User: A phenylalanine with an accessible backbone sits on a strand of this site, beside a hydrophobic helical patch. The target is a polymerase beta nucleotidyltransferase domain-containing protein from Bacillota.

Target sequence: MKYLANIVDAARKCDYIDKVVMFGSACGDRCRETSDIDLAVFGNQTKYKCLISKKYRAFLEQIYSFDNHNQAYDFLYFKTGDKDQGRIMEDIEKGEILYVR

Starting minibinder: NPDNPSPEDLDLARYARGFAPEARSYQDMKHLAQVFFASPKLSPFARREFIEIARAARANGKISDRQFDKLVRAIDSYARGEDANEAQYRFKN

This is the structural model for those sequences.
């Protein structure tokens, strides 16, 4: 629970973020010791603008620094309202909504 | 053409050079890759810039050889015109 509470707190502080979904997918490579936490982030800026921003970087750093970069994450970013992004959206739609603005 | 970067290429390279000294882990390099995938077009110049940064990260022990290979395969997939979402999957698969 501490990891998820920190993710929610970080998302609440970032004005660009509309929704965060945790979704499950099998780790396809050799991440044997801990599973990656897969997060889909829906935001109100274009992907490029959001990803280079200080606001989004602060969001990532709060999450990574919670345990000194020990937990692995995979972030996917989508602009809210953008069209279907293929098969990955099926996995995300089955996920758990952690945060909605 | 890698010897004739666009203004967008120069902006991306500028961002990446400011980012690279603060990068501490594979997580940071995955983020940088996603910034490059968000660019409308990945030129040979931009690809070279990313790979040089990833090579330095490996040399400094911030990422493993396997992590480096994953980053290069992902950037090459995107440079060939594959979908950005497909390229992102290479971090997981």
């Amino acid at each position: 629970m501490k990891y998820l509470a920190n993710i929610v707190d970080a998302a609440r502080k970032c004005d660009y973020i509309d929704k965060v979904v945790m979704f499950g997918s099998a780790c396809g490579d050799r991440c044997r010791e801990t599973s990656d936490i897969d997060l889909a982030v829906f935001g109100n800026q274009t992907k490029y603008k959001c990803l280079i921003s200080k606001k989004y970087r602060a969001f990532l750093e709060q999450i990574y620094s919670f345990d000194n970069h020990n937990q692995a994450y995979d972030f996917l970013y989508f602009k809210t309202g953008d069209k279907d992004q293929g098969r990955i959206m099926e996995d995300i739609e089955k996920g758990e909504i952690l945060y909605v603005r | 053409n890698p010897d004739n970067p666009s203004p967008e290429d120069l902006d991306l390279a500028r961002y990446a050079r400011g980012f690279a000294p603060e990068a501490r882990s594979y997580q940071d390099m995955k983020h940088l890759a996603q910034v490059f995938f968000a660019s409308p077009k990945l030129s040979p110049f931009a690809r070279r810039e990313f790979i040089e940064i990833a090579r330095a990260a490996r040399a400094n022990g911030k990422i493993s050889d396997r992590q480096f290979d994953k980053l290069v395969r992902a950037i090459d997939s995107y440079a060939r015109g594959e979908d950005a979402n497909e390229a992102q999957y290479r971090f997981k698969n």

How do they meet?

Model: Binder helix 2 lies against target Tyr48, Leu51 and Ile52 and hydrogen-bonds to the backbone of that phenylalanine, Phe75. Binder helices 1 and 5 add further contacts. All structures and binding effects here are predictions rather than measurements, and may be mistaken. Each round changes the binder and is compared with the baseline, the best design so far.

User: What happens with glutamate 22 to tryptophan and lysine 70 to histidine? Glu22, in helix 1, forms a salt bridge with target Arg57, while Lys70, in helix 4, has no lasting contact.

Model: The pair underperforms in silico and is dropped. Neither new residue holds on to the target, and binder Ser25 loses its hydrogen bond to target His69. Losing the salt bridge may contribute, but the changes cannot be separated.

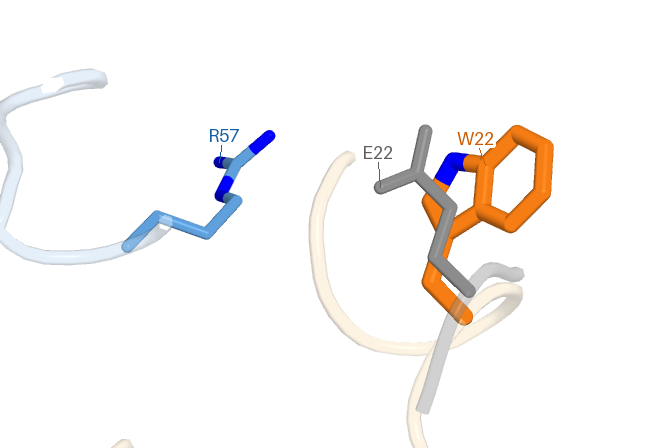
Glutamate 22 to tryptophan near target Arg57, with the old side chain gray, the new one orange and target residues blue. Throughout, dashed lines are the polar contacts of just the one model drawn; the description keeps to bonds found in a majority of the models.

User: And tyrosine 89 to arginine, in helix 5? The ring rests against target Ile88.

Model: The predicted effect is positive, and Arg89 enters the baseline. It has no persistent partner in this model, so the contacts do not explain the gain.

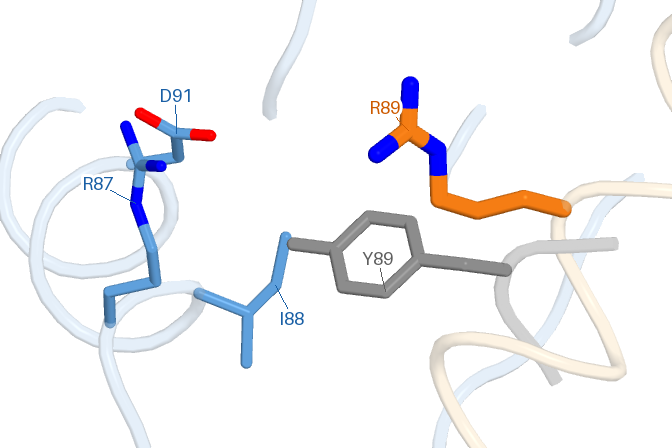
Tyrosine 89 to arginine, with target Arg87, Ile88 and Asp91.

User: What about aspartate 11 to glutamate with tyrosine 15 to phenylalanine? In helix 1, Asp11 grazes target Tyr48 and Tyr15 leans on target Ile52.

Model: The ranking is about the same, so the baseline stays. The longer Glu11 settles against Tyr48, and Phe15 keeps the Ile52 contact, suggesting that the tyrosine hydroxyl adds little.

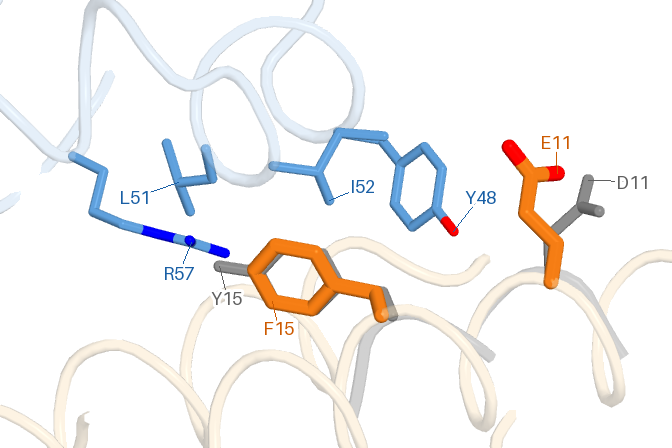
Aspartate 11 to glutamate and tyrosine 15 to phenylalanine, with target Tyr48 and Ile52.

User: How about tyrosine 15 to methionine, at that Ile52 contact, with glutamine 34 to phenylalanine? Gln34, in helix 2, makes the hydrogen bond to the target's Phe75 backbone.

Model: This ranks far worse and is discarded. No reliable bound arrangement emerges, leaving no contacts to interpret. A phenylalanine side chain cannot make glutamine's hydrogen bond, a plausible cause, though the methionine may share responsibility.

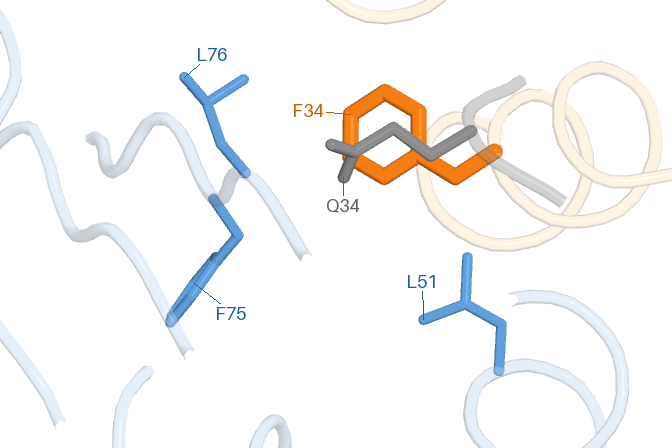
Glutamine 34 to phenylalanine, with target Leu51, Phe75 and Leu76.

User: What of histidine 31 to phenylalanine with arginine 89 to tyrosine? His31, in helix 2, nestles among target Leu51, Tyr56 and Leu60 and hydrogen-bonds to the Leu51 backbone. Arg89 has no regular partner.

Model: The predicted effect is strongly negative, and neither is kept. Phe31 retains the packing but lacks the hydrogen bond, while Tyr89 touches target Ile88 and bonds to target Asp91. Reversing the earlier gain at 89 probably costs something. Histidine may also suit this patch because its ring can both pack and satisfy a backbone polar group.

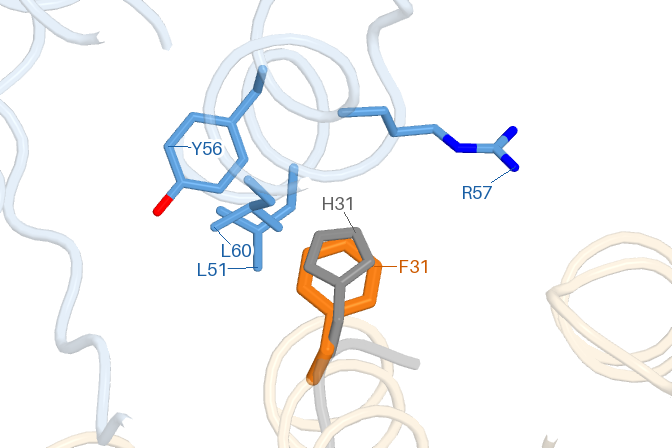
Histidine 31 to phenylalanine, with target Leu51, Tyr56 and Leu60.

User: And proline 40 to lysine, at a loop position with no sustained target contact?

Model: It is neutral in silico, and Pro40 stays. The lysine finds no partner either, which probably explains the indifference.

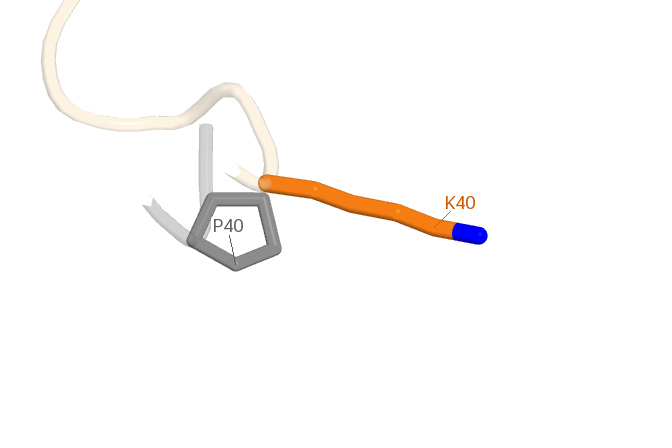
Proline 40 to lysine, with no target residue near enough to draw.

User: What does aspartate 28 to methionine do? This helix 2 residue sits near another negative charge, target Glu61.

Model: It ranks worse, so Asp28 remains. Methionine removes the like-charge pairing and lies against target Tyr64, while binder Ser25 loses its bond to target His69. These contacts give no clear cause, but they caution against assuming that relieving an apparent repulsion helps.

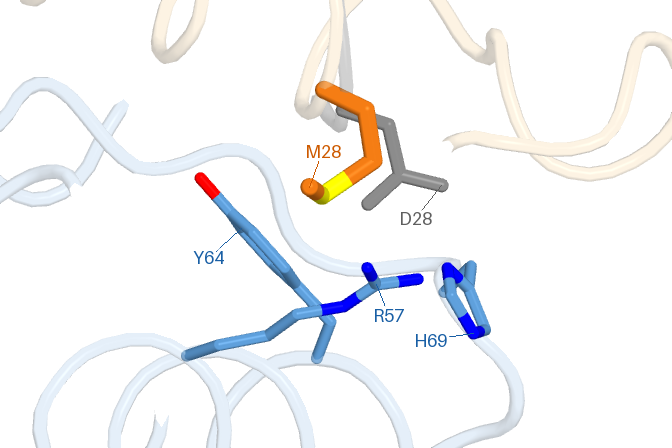
Aspartate 28 to methionine, with target Arg57, Tyr64 and His69.

User: How does glutamine 34 to tryptophan fare alone, replacing the side chain that bonds to the target's Phe75 backbone?

Model: It underperforms by a wide margin in silico and is dropped. Tryptophan presses against target Lys47, Leu51 and Leu76, but the backbone bond is gone. This round isolates position 34, and suggests that added hydrophobic bulk cannot replace a well-placed amide.

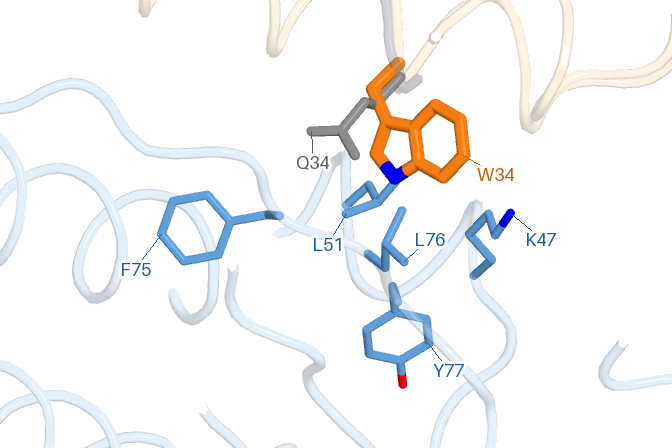
Glutamine 34 to tryptophan, with target Lys47, Leu51, Phe75 and Leu76.

User: And lysine 92 to arginine? In the binder's tail, Lys92 forms salt bridges with target Asp38 and Asp74.

Model: The rank hardly moves, and lysine stays. Arginine preserves those bridges, so either positive side chain seems acceptable. Binder Arg89 also pairs with these aspartates, while binder Lys30 loses its bridge to Asp74.

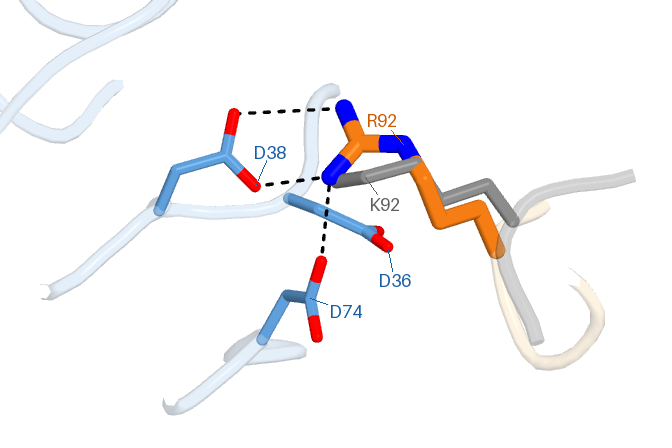
Lysine 92 to arginine, with target Asp36, Asp38 and Asp74.

User: What about tyrosine 15 to methionine with glutamine 34 to aspartate? The old residues meet target Ile52 and the Phe75 backbone, respectively.

Model: The pair ranks far worse and is set aside. Met15 still reaches Ile52, but Asp34 only brushes target Lys47, Leu51 and Phe75. Aspartate is shorter than glutamine and lacks its amide donor. The missing bond is a likely cause, consistent with the tryptophan result, although Met15 is never tested alone.

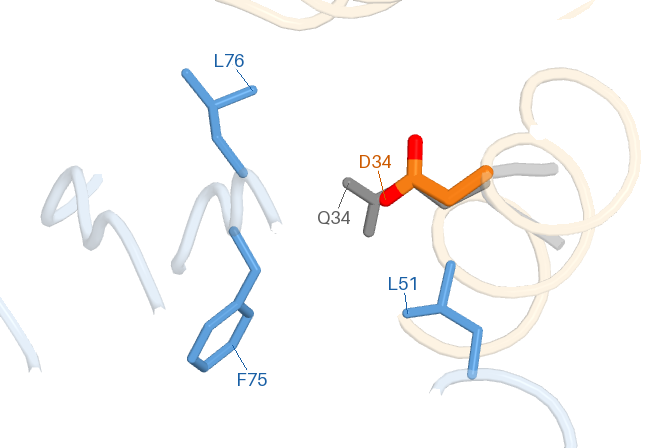
Glutamine 34 to aspartate, with target Leu51, Phe75 and Leu76.

User: And glutamine 88 to tyrosine, in helix 5? In this baseline, Gln88 also hydrogen-bonds to the target's Phe75 backbone.

Model: The predicted effect is negative, so Gln88 is retained. Tyrosine bonds to target Asp74 instead and lies against it and target Leu76. A slimmer, flexible amide may fit better beside this strand.

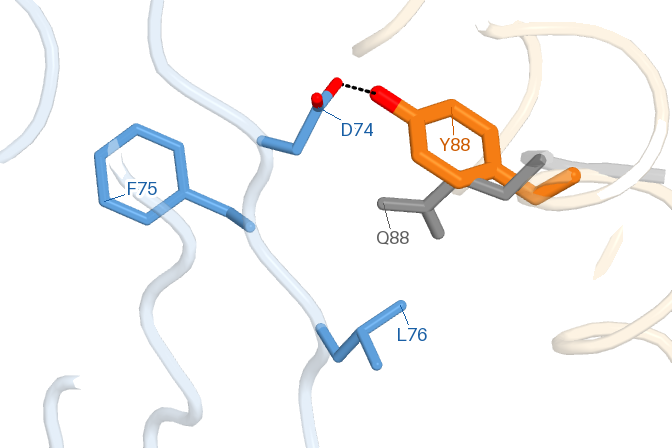
Glutamine 88 to tyrosine, with target Asp74, Phe75 and Leu76.

User: What follows from serine 25 to glutamine and serine 39 to glutamine, both in loops? Ser25 touches and hydrogen-bonds to target His69, and Ser39 has no stable contact.

Model: Together they outperform the baseline in silico, and both carry forward. Gln25 rests on His69 without the hydrogen bond, Gln39 skims target Tyr48, and binder Lys92 gains a salt bridge to target Asp36. The serine's bond thus appears dispensable, but neither change can be credited alone.

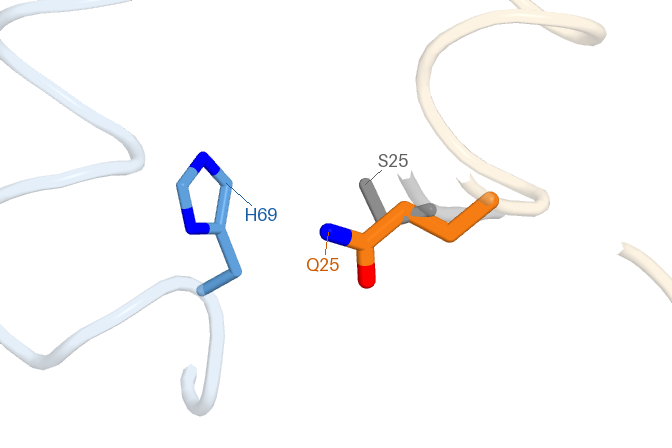
Serine 25 to glutamine, with target His69.

User: How about tyrosine 15 to phenylalanine with glutamate 22 to lysine? Tyr15 still meets target Ile52, while Glu22 now has no lasting partner.

Model: They rank about level with the baseline and are not adopted. Phe15 stays on Ile52, Lys22 engages nothing, and binder Phe19 loses contact with target Arg57. Tolerating a charge reversal suggests that the original salt bridge at 22 is not essential here.

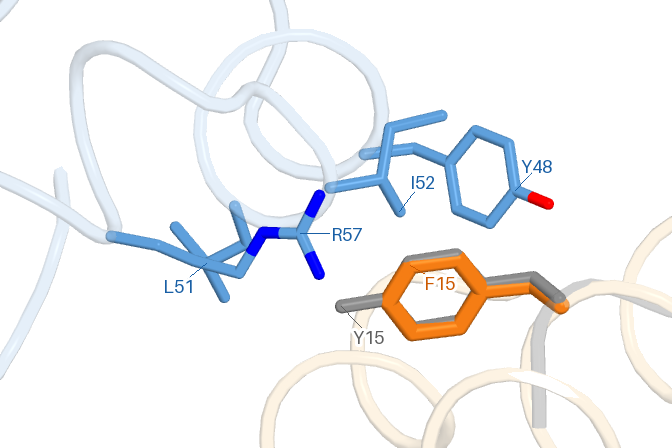
Tyrosine 15 to phenylalanine, with target Tyr48, Leu51, Ile52 and Arg57.

User: And alanine 23 to isoleucine? This loop residue makes no regular contact with the target.

Model: The predicted effect is negligible, and Ala23 stays. Isoleucine makes none either, so its extra hydrophobic surface probably goes unused.

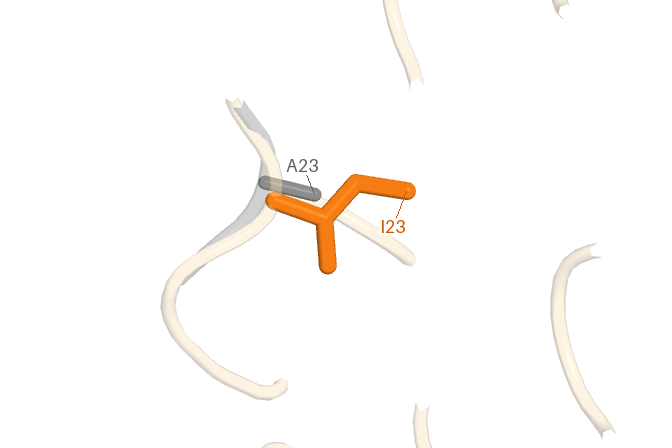
Alanine 23 to isoleucine, with no target residue in drawing range.

User: What about serine 77 to alanine, in helix 4, also without a target partner?

Model: It ranks much the same and is left out. Alanine generally suits helices, but this one remains off the interface, and contact shifts around the binder's tail bring no net predicted benefit.

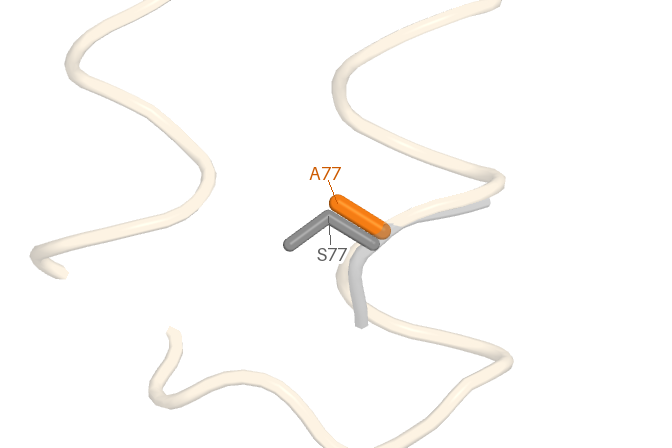
Serine 77 to alanine, with no target residue close enough to show.

User: And phenylalanine 91 to leucine with asparagine 93 to lysine? Phe91, in helix 5, grazes target Asp74, and the terminal Asn93 has no settled contact.

Model: This ranks better and becomes the baseline. Leu91 has no lasting contact, but Lys93 lies against target Thr34 and Ala72, and its backbone hydrogen-bonds to target Asp36. Binder Asn85 and Gln88 gain packing with target Phe78 and Leu76, respectively, although Gln88 loses its backbone bond and some salt bridges disappear. A better-seated end of the chain may explain the gain, which belongs to the pair.

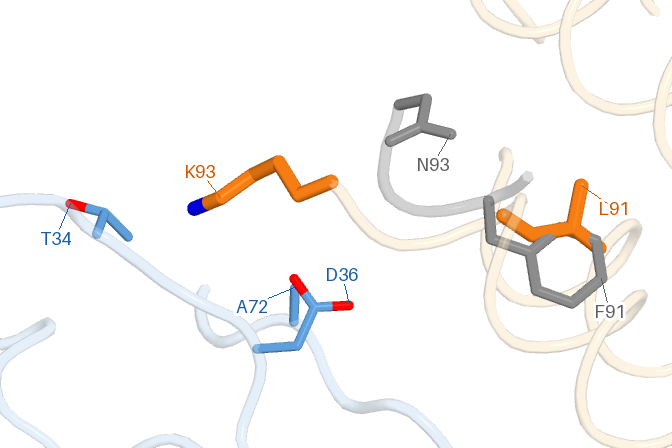
Phenylalanine 91 to leucine and asparagine 93 to lysine, with the old binder overlaid on the new pose near target Thr34, Asp36 and Ala72.

User: What of glutamine 25 to tyrosine with lysine 93 to glutamine? Gln25 touches target His69, and Lys93 meets target Thr34, Asp36 and Ala72.

Model: The result is roughly a tie in silico, so the baseline holds. Tyr25 rests on His69, and Gln93 keeps the Ala72 contact and the bond to Asp36. That bond uses the binder's backbone, which may be why the side chain can vary.

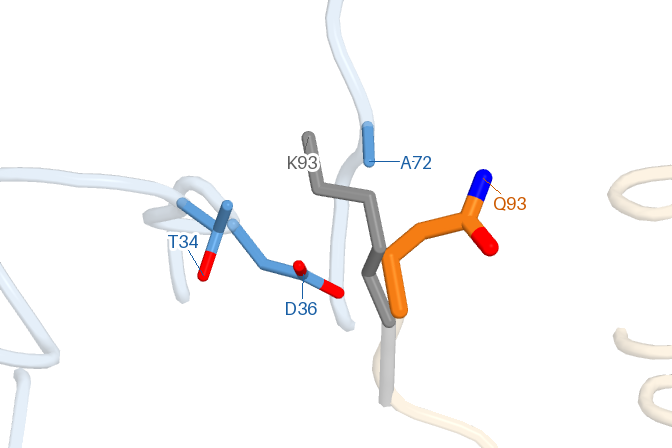
Lysine 93 to glutamine, with target Thr34, Asp36 and Ala72.

User: And tyrosine 15 to phenylalanine by itself, at the contact with target Ile52?

Model: The ranking is essentially unchanged, and Tyr15 stays. Phenylalanine makes the same contact, supporting the inference that the hydroxyl is unnecessary.

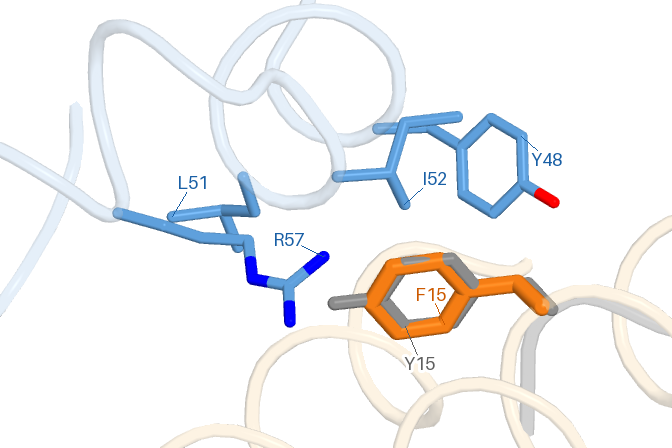
Tyrosine 15 to phenylalanine, with target Ile52 and nearby Tyr48, Leu51 and Arg57.

User: How about serine 77 to alanine with alanine 84 to proline? Ser77 is off the interface, and Ala84, in helix 5, brushes target Lys47.

Model: The predicted effect is neutral, and neither is kept. Ala77 finds no partner and Pro84 only skims Lys47, so both positions seem peripheral.

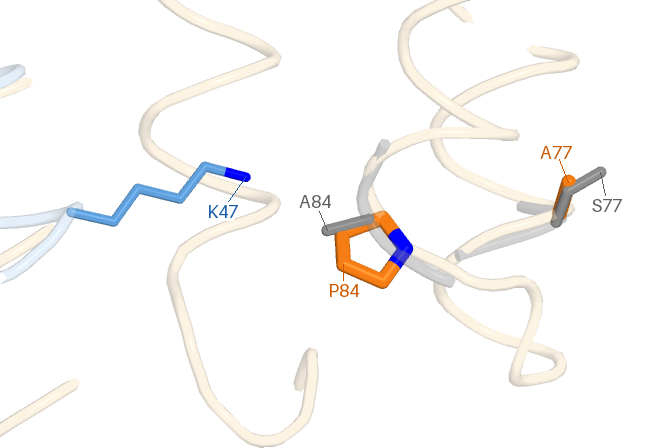
Serine 77 to alanine and alanine 84 to proline, with target Lys47.

User: Which design is best overall?

Model: The current baseline, which ranks far better than the start in silico. It carries serine 25 to glutamine, serine 39 to glutamine, tyrosine 89 to arginine, phenylalanine 91 to leucine and asparagine 93 to lysine.

Its sequence: NPDNPSPEDLDLARYARGFAPEARQYQDMKHLAQVFFAQPKLSPFARREFIEIARAARANGKISDRQFDKLVRAIDSYARGEDANEAQRRLKK

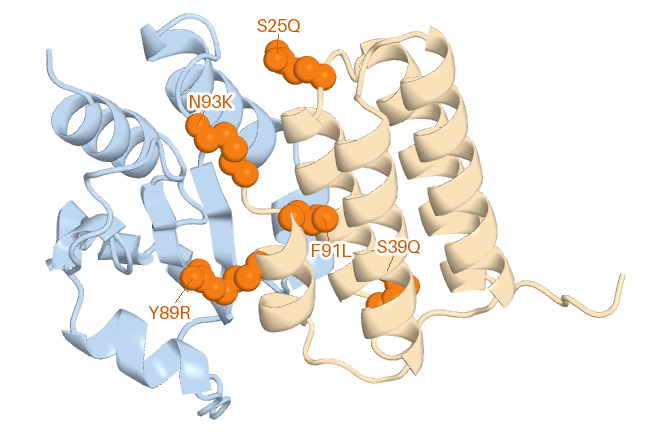
The whole final complex, with the target pale blue, the binder pale orange and side chains that differ from the start as orange spheres.

User: What does this target want from a binder?

Model: The predictions favor a helix 2 that combines packing with hydrogen bonds to the target's backbone: binder Gln34 to Phe75, binder His31 to Leu51 and binder Lys30 to Tyr73. The binder's small, nonpolar Val35 and Ala38 cover the patch around target Tyr48, and either tyrosine or phenylalanine at binder position 15 serves against target Ile52.

Near the target's Asp36, Asp38 and Asp74, they favor positive charge, with arginine at binder position 89 and lysine or arginine at 92. In the final model, Arg89 bridges to Asp74 and lies against target Phe23, Leu76 and Ile88. Binder position 93 bonds through its backbone and appears to accept lysine or glutamine.

The models argue most strongly against an aromatic or acidic residue at binder position 34. They also disfavor tyrosine at 88, methionine at 28 and, less certainly, phenylalanine at 31. Above all, they favor keeping helix 2's bonds to the target backbone over trading them for hydrophobic bulk.